# Mutating an antibody Fv against an AsnC/Lrp ligand-binding domain

This site posed a problem of mixed chemistry: charged side chains, small hydrophobic patches and exposed backbone lay close together across helices, strands and loops. The target was a bacterial AsnC/Lrp ligand-binding domain-containing transcription regulator. All structures and binding outcomes here came from prediction, not measurement.

Target sequence: MSAKAFVMVKVEPAATRKVVEQLKKLSGAVVYEVLGPYDIVLDIEADTQKDLTAVLRNSVRTQVGVTVSVTCICF

Starting Fv: VH: QVQLVQSGAEVAKPGTSVKLSCKASGYISARSVSQWVKQRPGQGLEWIGTIDPETGSAGYAQKFQGKATLTADKSSKTVYMHLSSLASEDSAVYYCARLYLPGVDQDDYWGQGTSVTVSS VL: DIVMTQSHLSMSTSLGDPVSITCKASQDIEGDVAWYQQKPGQSPRRLIYSASIRDIGVPDRFTGSGAGTDFTFTISSVQAEDLAVYYCQQGYSYRRTFGGGTKLEIK

Structure prediction before any mutation:
């Protein structure tokens, strides 16, 4: 059974383009640039919850400019 | 196996600048980022900034804006930190670290530290 | 920036006894906390990441727990080589701030 989450991401203004470009390289992720209190919504799928958490920690939150990432786990 | 080797100790006069280096040996992931940390004698660890050596993007703690500048030379696997307008409070050990990215539960990699002494 | 607070600057314990070190974040960090050990004269070494996951080669006596804003690092049976300062660090933001550190002293 796969794990799925929507992640709402806030990015420092000068970094948005580069962050979007880097996030689009993630396999299992769909990147939506949005208007509102967040700048990006990620649709992430992984094989396990552990793998999903690792993508978030290692590949999303390390991006220079990513300051907020609110994770909504799907049932 | 990765080793981070930092440049040697620096002694500098107030008002001058110094450029510290941190060179990785061995394989490092293109997606690893480099963080830099300050530690004054007898004090705790203080985050200075982070650079992505692949993209050149860098971000800094507010107190180090204008003080520290991070750059990277991807071909030599080296990250540099330039400290400007040196003052006595800049006397510290400076560490570089690489976060090894993804799919691997390995130790993080830290350099040995570079001592900077600013003397009047 | 996210403030990480370690309320105890130092703690004393006896060999073989358990000890717990706490860290409080200024906001929910979704368990994105690491614990570092710095022995005298050495570079920091990460022991725990993601609140509770040990790095490879880290002895079982080191554990981490917590969620939201409150995190705990525990040594179940303190050994002589555990003399160090322990720091928490949040990874929720790329601006990876540290706690002030807690020095472990062994009686």
């Amino acid at each position: 059974m796969s794990a799925k989450a929507f992640v709402m991401v806030k990015v420092e203004p000068a970094a948005t383009r580069k962050v979007v470009e880097q996030l689009k390289k993630l396999s299992g992720a769909v990147v939506y640039e949005v208007l509102g209190p967040y700048d990006i919504v990620l649709d992430i799928e992984a094989d396990t919850q552990k793998d999903l958490t690792a993508v978030l920690r290692n590949s999303v939150r390390t991006q220079v400019g990513v300051t907020v990432s609110v994770t909504c786990i799907c049932f | 196996q990765v080793q981070l080797v930092q440049s040697g100790a620096e002694v500098a006069k107030p008002g001058t600048s110094v450029k510290l280096s941190c060179k990785a040996s061995g394989y490092i992931s293109a997606r690893s980022v480099s963080q830099w940390v300050k530690q004054r004698p007898g004090q705790g660890l203080e985050w200075i900034g982070t650079i992505d050596p692949e993209t050149g993007s860098a971000g800094y703690a507010q107190k180090f804006q204008g003080k520290a500048t991070l750059t990277a030379d991807k071909s030599s696997k080296t990250v540099y930190m330039h400290l400007s307008s040196l003052a006595s409070e800049d006397s510290a050990v400076y560490y570089c670290a690489r976060l090894y990215l993804p799919g691997v539960d390995q130790d993080d990699y830290w350099g040995q530290g570079t001592s900077v002494t600013v003397s009047s | 920036d996210i403030v990480m607070t370690q309320s105890h600057l130092s703690m004393s314990t006896s060999l073989g006894d358990p000890v717990s070190i706490t860290c409080k974040a200024s906001q929910d960090i979704e368990g994105d906390v690491a614990w570092y050990q710095q022995k005298p004269g050495q570079s920091p070494r990460r022991l725990i990441y993601s609140a509770s996951i040990r790095d490879i080669g880290v002895p079982d006596r080191f554990t981490g727990s917590g969620a939201g804003t409150d995190f705990t690092f525990t040594i179940s049976s303190v050994q002589a080589e555990d003399l160090a300062v322990y720091y928490c660090q949040q990874g929720y933001s790329y601006r990876r701030t540290f706690g002030g550190g807690t020095k472990l002293e062994i009686k």

Numbering runs sequentially along each chain. Binder residues are marked heavy or light; all others belong to the target. The starting Fv served as the first lead.

## Heavy Val33Ile

Once heavy Val33Ile was adopted, the binder was predicted to bind more tightly. In CDR-H1, valine had only grazed Thr62, whereas isoleucine packed against it, its extra carbon plausibly filling a gap. Heavy Val104 also gained packing on Lys50 and Ala54, although light Tyr94 lost a backbone hydrogen bond to Arg61. This mutant became the current lead.

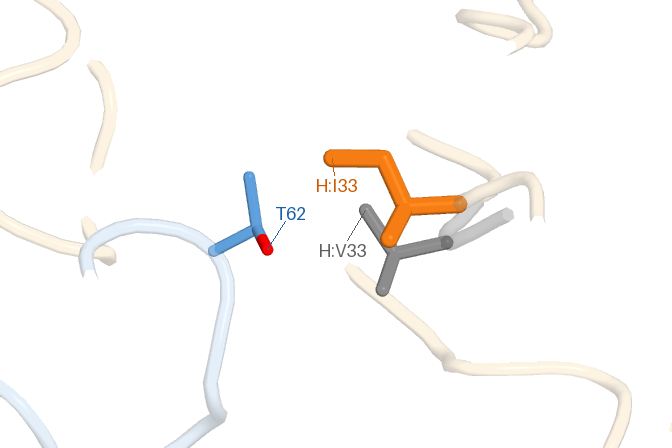
Heavy Val33Ile beside Thr62, with the old side chain gray, the new one orange and the target blue. The close-ups each come from a single predicted structure, whose polar contacts are dashed; the discussion ignores those that don't recur across predictions.

## Light Tyr94His and Arg96Tyr

Predicted affinity following light Tyr94His and Arg96Tyr turned out far lower. In CDR-L3, light Tyr94 had hydrogen-bonded to Glu12 and lain along Val64 through Thr67, while light Arg96 only brushed Thr62. No reliable pose emerged. Losing tyrosine's reach seemed the likelier cause, but neither mutation was isolated.

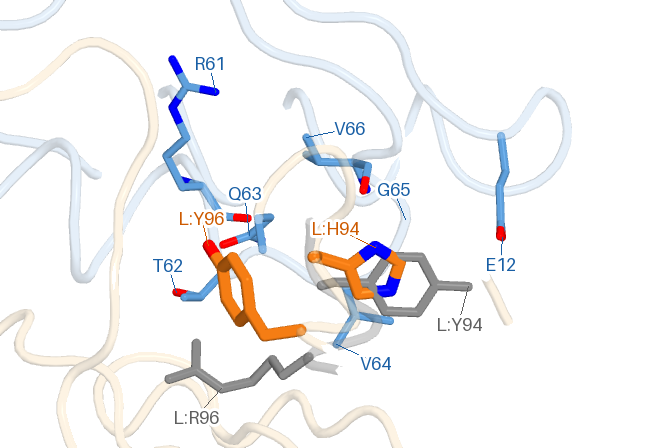
Light Tyr94His and Arg96Tyr with Glu12 and Arg61 through Val66.

## Light Asp32Glu

The computation for light Asp32Glu gave much weaker binding. The CDR-L1 aspartate had packed on Arg57 and formed a salt bridge with Arg61. Glutamate bridged both arginines, but heavy Gly103, heavy Val104 and light Glu30 lost contacts along that helix. The longer side chain may have unsettled its neighbours.

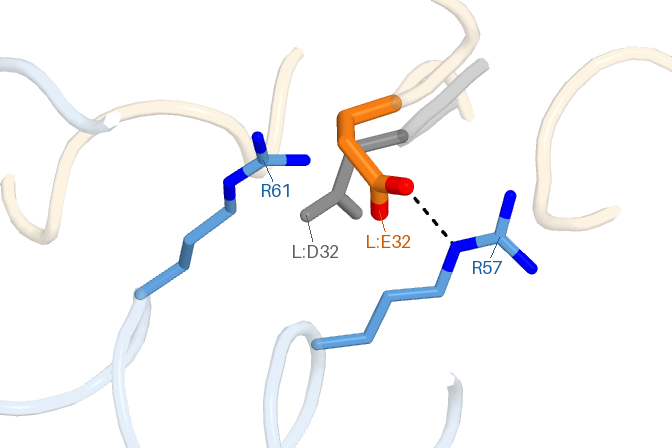
Light Asp32Glu with Arg57 and Arg61.

## Light Asp32Leu

Had light Asp32Leu gone ahead, the current lead would have remained by far the better predicted binder. Leucine branches like aspartate but cannot pair with Arg61, and the complex could not be placed confidently. Together with the glutamate result, this suggested that both charge and length mattered.

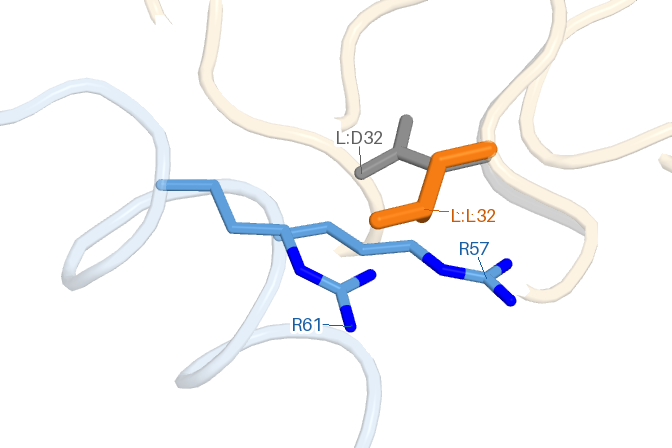
Light Asp32Leu overlaid on the lead's pose, near Arg57 and Arg61.

## Light Glu30Asn

The light Glu30Asn mutant, modelled with the target, appeared a much weaker binder. This CDR-L1 glutamate had formed a salt bridge with Arg61 and hydrogen-bonded to Thr71, including its backbone. Shorter, neutral asparagine probably could not link the two, and no dependable pose was found.

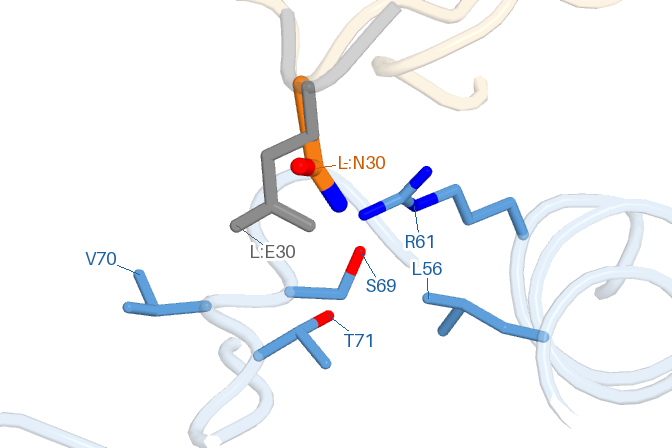
Light Glu30Asn overlaid on the lead's pose, near Arg61 and Ser69 through Thr71.

## Light Tyr92Phe and Arg95Ala

Light Tyr92Phe and Arg95Ala, placed in the current lead, shifted predicted binding sharply for the worse. In CDR-L3, light Tyr92 had packed on Arg61, Val68 and Ser69 and hydrogen-bonded to the Ser69 backbone; light Arg95 had paired with Glu12. Removing either the hydroxyl or the charge could explain the uncertain pose.

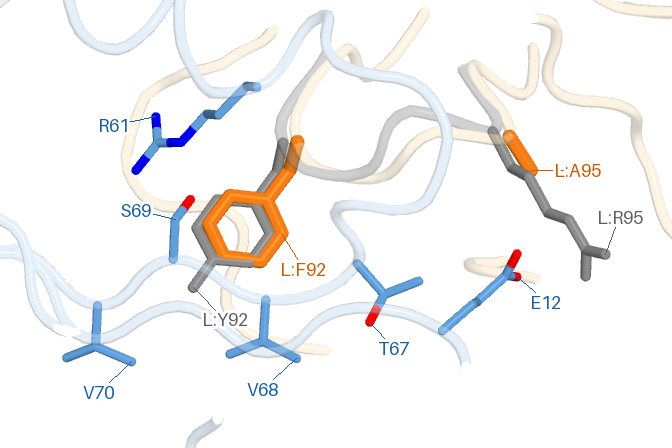
Light Tyr92Phe and Arg95Ala overlaid on the lead's pose, near Glu12, Arg61 and Ser69.

## Heavy Arg31Ser and light Tyr94Ile

With heavy Arg31Ser and light Tyr94Ile adopted, the binder was expected to bind far more loosely. The CDR-H1 arginine had hydrogen-bonded to Thr62 and the Asn58 backbone, probably beyond serine's reach. Isoleucine lacked tyrosine's ring and its hydroxyl for Glu12. The pose was unresolved, and the two effects could not be separated.

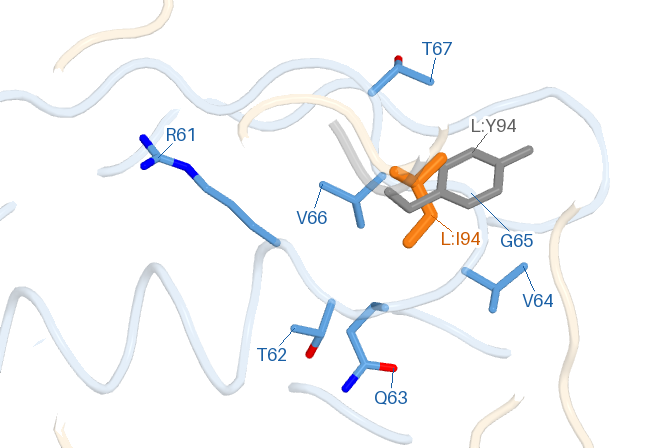
Light Tyr94Ile overlaid on the lead's pose, along Arg61 through Thr67.

## Light Tyr92Arg and Tyr94Asp

Modelled affinity after light Tyr92Arg and Tyr94Asp came out far lower, with no trustworthy pose. Both rings that had packed on the target's loop and strand were gone. Like charges may also have repelled, with the new arginine near Arg61 and the aspartate near Glu12.

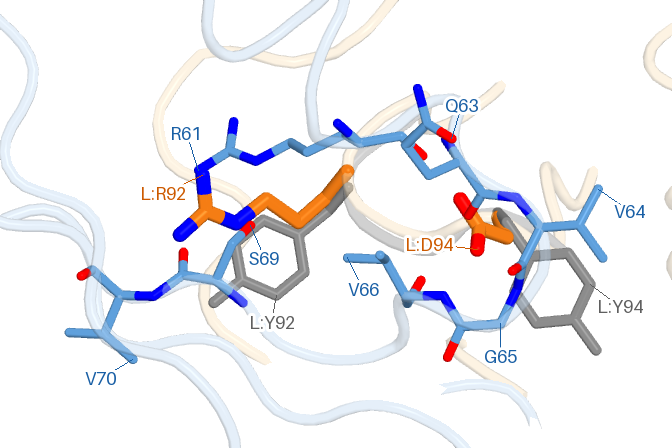
Light Tyr92Arg and Tyr94Asp overlaid on the lead's pose, near Arg61, Val64 and Ser69.

## Heavy Ser57Phe

Much weaker binding was computed for heavy Ser57Phe. The CDR-H2 serine had packed on Val64, and phenylalanine added packing on Lys18. However, heavy Gly103 lost its hydrogen bond to Asn58, and heavy Val104 left Lys50 and Ala54. The bulky ring may have been accommodated at CDR-H3's expense.

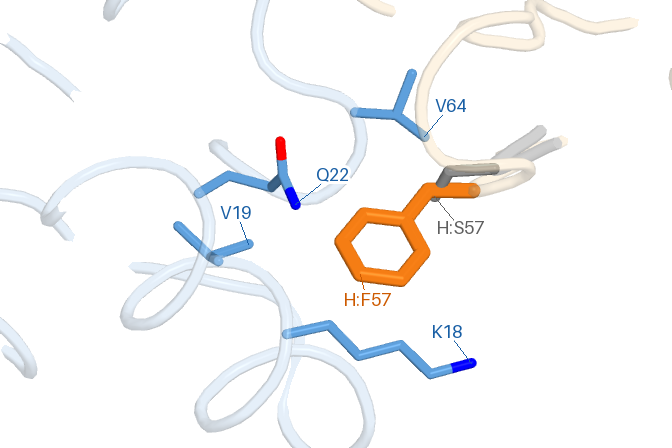
Heavy Ser57Phe with Lys18, Val19, Gln22 and Val64.

## Light Ser50Thr

Had light Ser50Thr been kept, it would have roughly matched the current lead as a predicted binder. Threonine preserved this CDR-L2 position's hydroxyl and its hydrogen bond to Arg57. Light Tyr49 gained packing on Arg57 while light Glu30 and Asp32 lost contacts with it, apparently an even trade. The lead was unchanged.

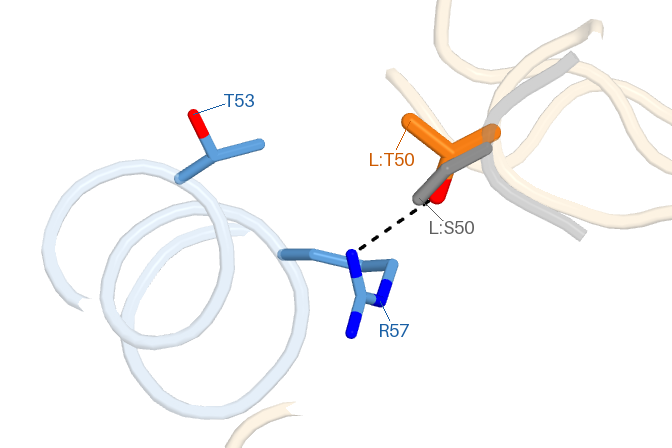
Light Ser50Thr with Thr53 and Arg57.

## Heavy Thr55Gln

The heavy Thr55Gln mutant seemed about equal as a binder in the modelled complex. The longer CDR-H2 side chain packed on Gln22, which threonine had scarcely reached. Losing heavy Gly103's bond to Asn58 and heavy Val104's packing on Lys50 perhaps offset this. It was not carried forward.

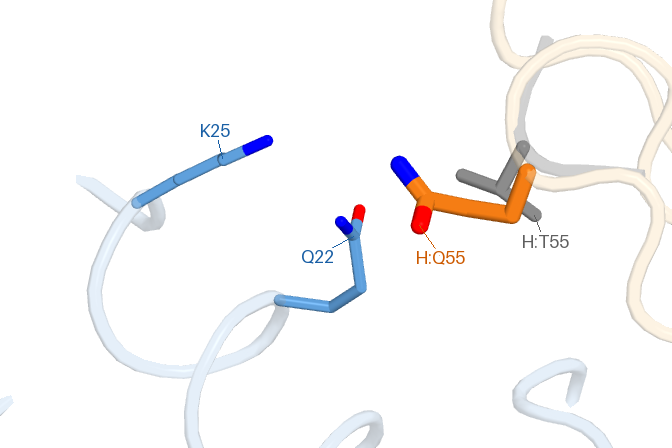
Heavy Thr55Gln with Gln22 and Lys25.

## Heavy Ser57Phe and light Tyr94His

Introduced together, heavy Ser57Phe and light Tyr94His moved predicted binding far in the unfavorable direction. Both original residues had packed on Val64, and the mutant had no well-defined pose. Phenylalanine had already been costly alone, so histidine's share remained unknown.

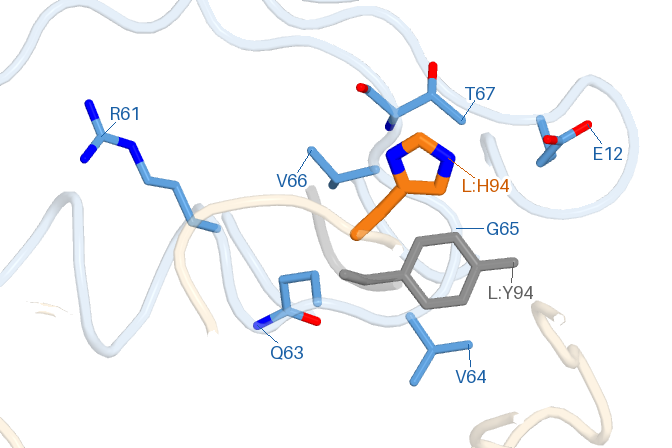
Light Tyr94His with Glu12, Arg61 and Gln63 through Thr67.

## Heavy Gly103Gln and light Arg96Met

Once heavy Gly103Gln and light Arg96Met were in place, predicted binding was far looser. The CDR-H3 glycine had made a backbone hydrogen bond to Asn58, and the arginine had skimmed Thr62; neither replacement kept a stable contact. The pose shifted, adding heavy-chain contacts at Val64 and Lys18 but detaching heavy Leu101 and Val104. Glycine's flexibility may have been needed, though this was not isolated.

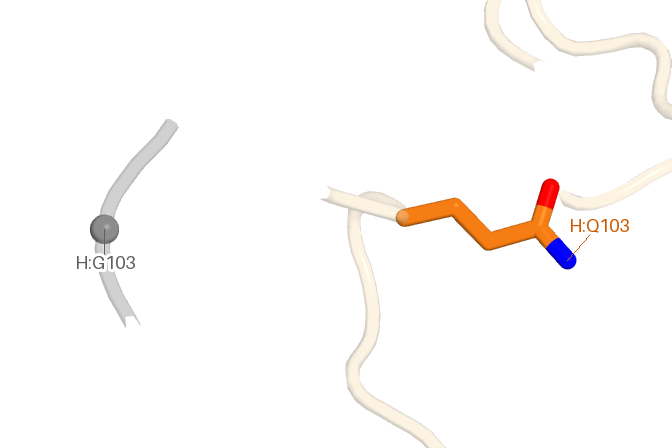
Heavy Gly103Gln with the earlier binder overlaid on the new pose, and no target residue close enough to draw.

## Heavy Gly59Val and light Asp32Gly

Computed affinity following heavy Gly59Val and light Asp32Gly was far lower, and the pose was indeterminate. Glycine at light 32 removed the salt bridge to Arg61, consistent with the earlier sensitivity there. Valine may also have crowded CDR-H2, where heavy Gly59 had just reached Val64.

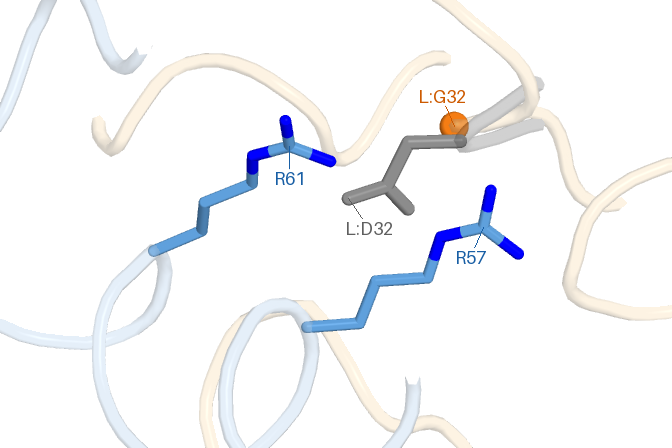
Light Asp32Gly overlaid on the lead's pose, near Arg57 and Arg61.

## Heavy Ser57Asp and Pro102Glu

Tighter binding was computed for heavy Ser57Asp with Pro102Glu. Aspartate kept the Val64 packing and added packing and a salt bridge with Lys18. In CDR-H3, proline had made no lasting contact and glutamate only grazed Asn58, yet heavy Leu101 gained Thr62, and heavy Val104 and Gln106 engaged Arg57. Light Glu30 and Asp32 lost contacts with that arginine. Charge pairing, a freer loop or both could have helped. Both mutations entered the current lead.

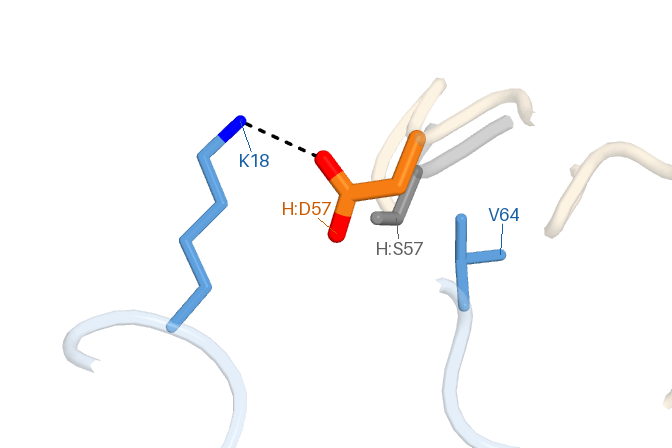
Heavy Ser57Asp with Lys18 and Val64.

## Heavy Ala58Leu and Glu102Ser

Had heavy Ala58Leu and Glu102Ser gone ahead, the current lead would have stayed much the stronger predicted binder. The CDR-H2 alanine and CDR-H3 glutamate had only brushed Val64 and Asn58, respectively. Such marginal contacts did not explain why no credible pose emerged.

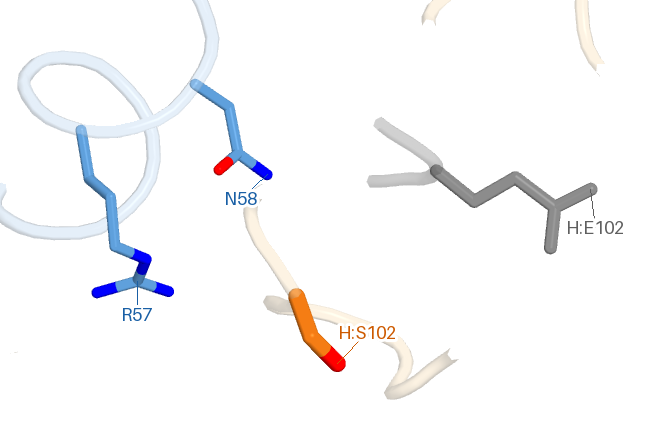
Heavy Glu102Ser overlaid on the lead's pose, near Arg57 and Asn58.

## Light Ser93Arg

In the modelled complex, light Ser93Arg appeared a far weaker binder. Arginine kept this CDR-L3 position's packing on Thr67 and added a hydrogen bond to its backbone. However, light Tyr92 lost Val68, light Glu30 lost the Thr71 backbone, and heavy Gln106 lost Arg57. Its bulk or charge may have disturbed the surrounding fit.

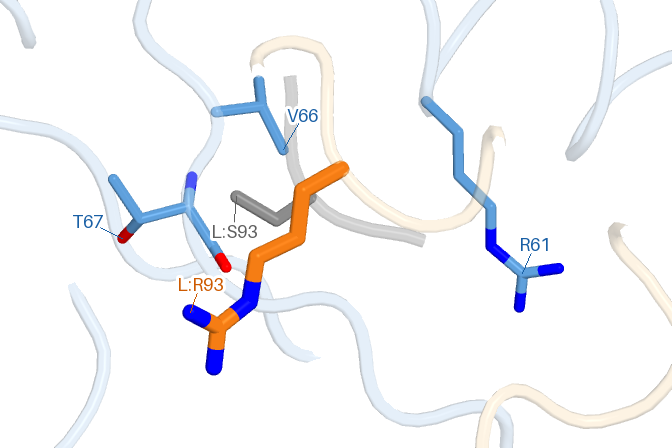
Light Ser93Arg with Arg61, Val66 and Thr67.

## The final design and what the target asked for

The best design carried heavy Val33Ile, Ser57Asp and Pro102Glu. It was predicted to bind far better than the start, with a confidently modelled interface.

Final Fv: VH: QVQLVQSGAEVAKPGTSVKLSCKASGYISARSISQWVKQRPGQGLEWIGTIDPETGDAGYAQKFQGKATLTADKSSKTVYMHLSSLASEDSAVYYCARLYLEGVDQDDYWGQGTSVTVSS VL: DIVMTQSHLSMSTSLGDPVSITCKASQDIEGDVAWYQQKPGQSPRRLIYSASIRDIGVPDRFTGSGAGTDFTFTISSVQAEDLAVYYCQQGYSYRRTFGGGTKLEIK

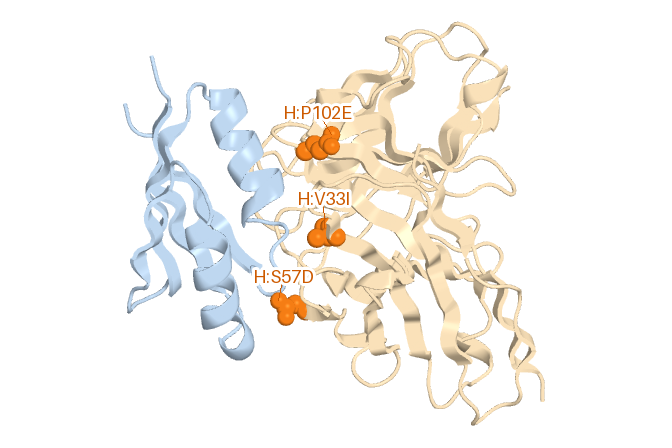
The final complex, with the target pale blue, the binder pale orange and mutated side chains as orange spheres.

The predictions favored acids facing Arg61: glutamate at light 30, which also reached Thr71, and the shorter aspartate at light 32. They favored keeping light Tyr92 and Tyr94 along Val64 through Ser69, and light Arg95 opposite Glu12, although these were only mutated in combinations. Light 93 suited a small residue, and light 50 accepted either serine or threonine beside Arg57.

On the heavy chain, the models favored isoleucine at 33 against Thr62 and, as a pair, aspartate at 57 facing Lys18 with glutamate at 102. CDR-H3, with heavy Gly103 retained, lay against the helix bearing Ala54, Arg57 and Asn58.

The predictions argued against neutralizing the light-chain acids, lengthening light 32, or adding bulky residues at heavy 57 or light 93. A new local contact was repeatedly a poor trade when established contacts elsewhere were lost.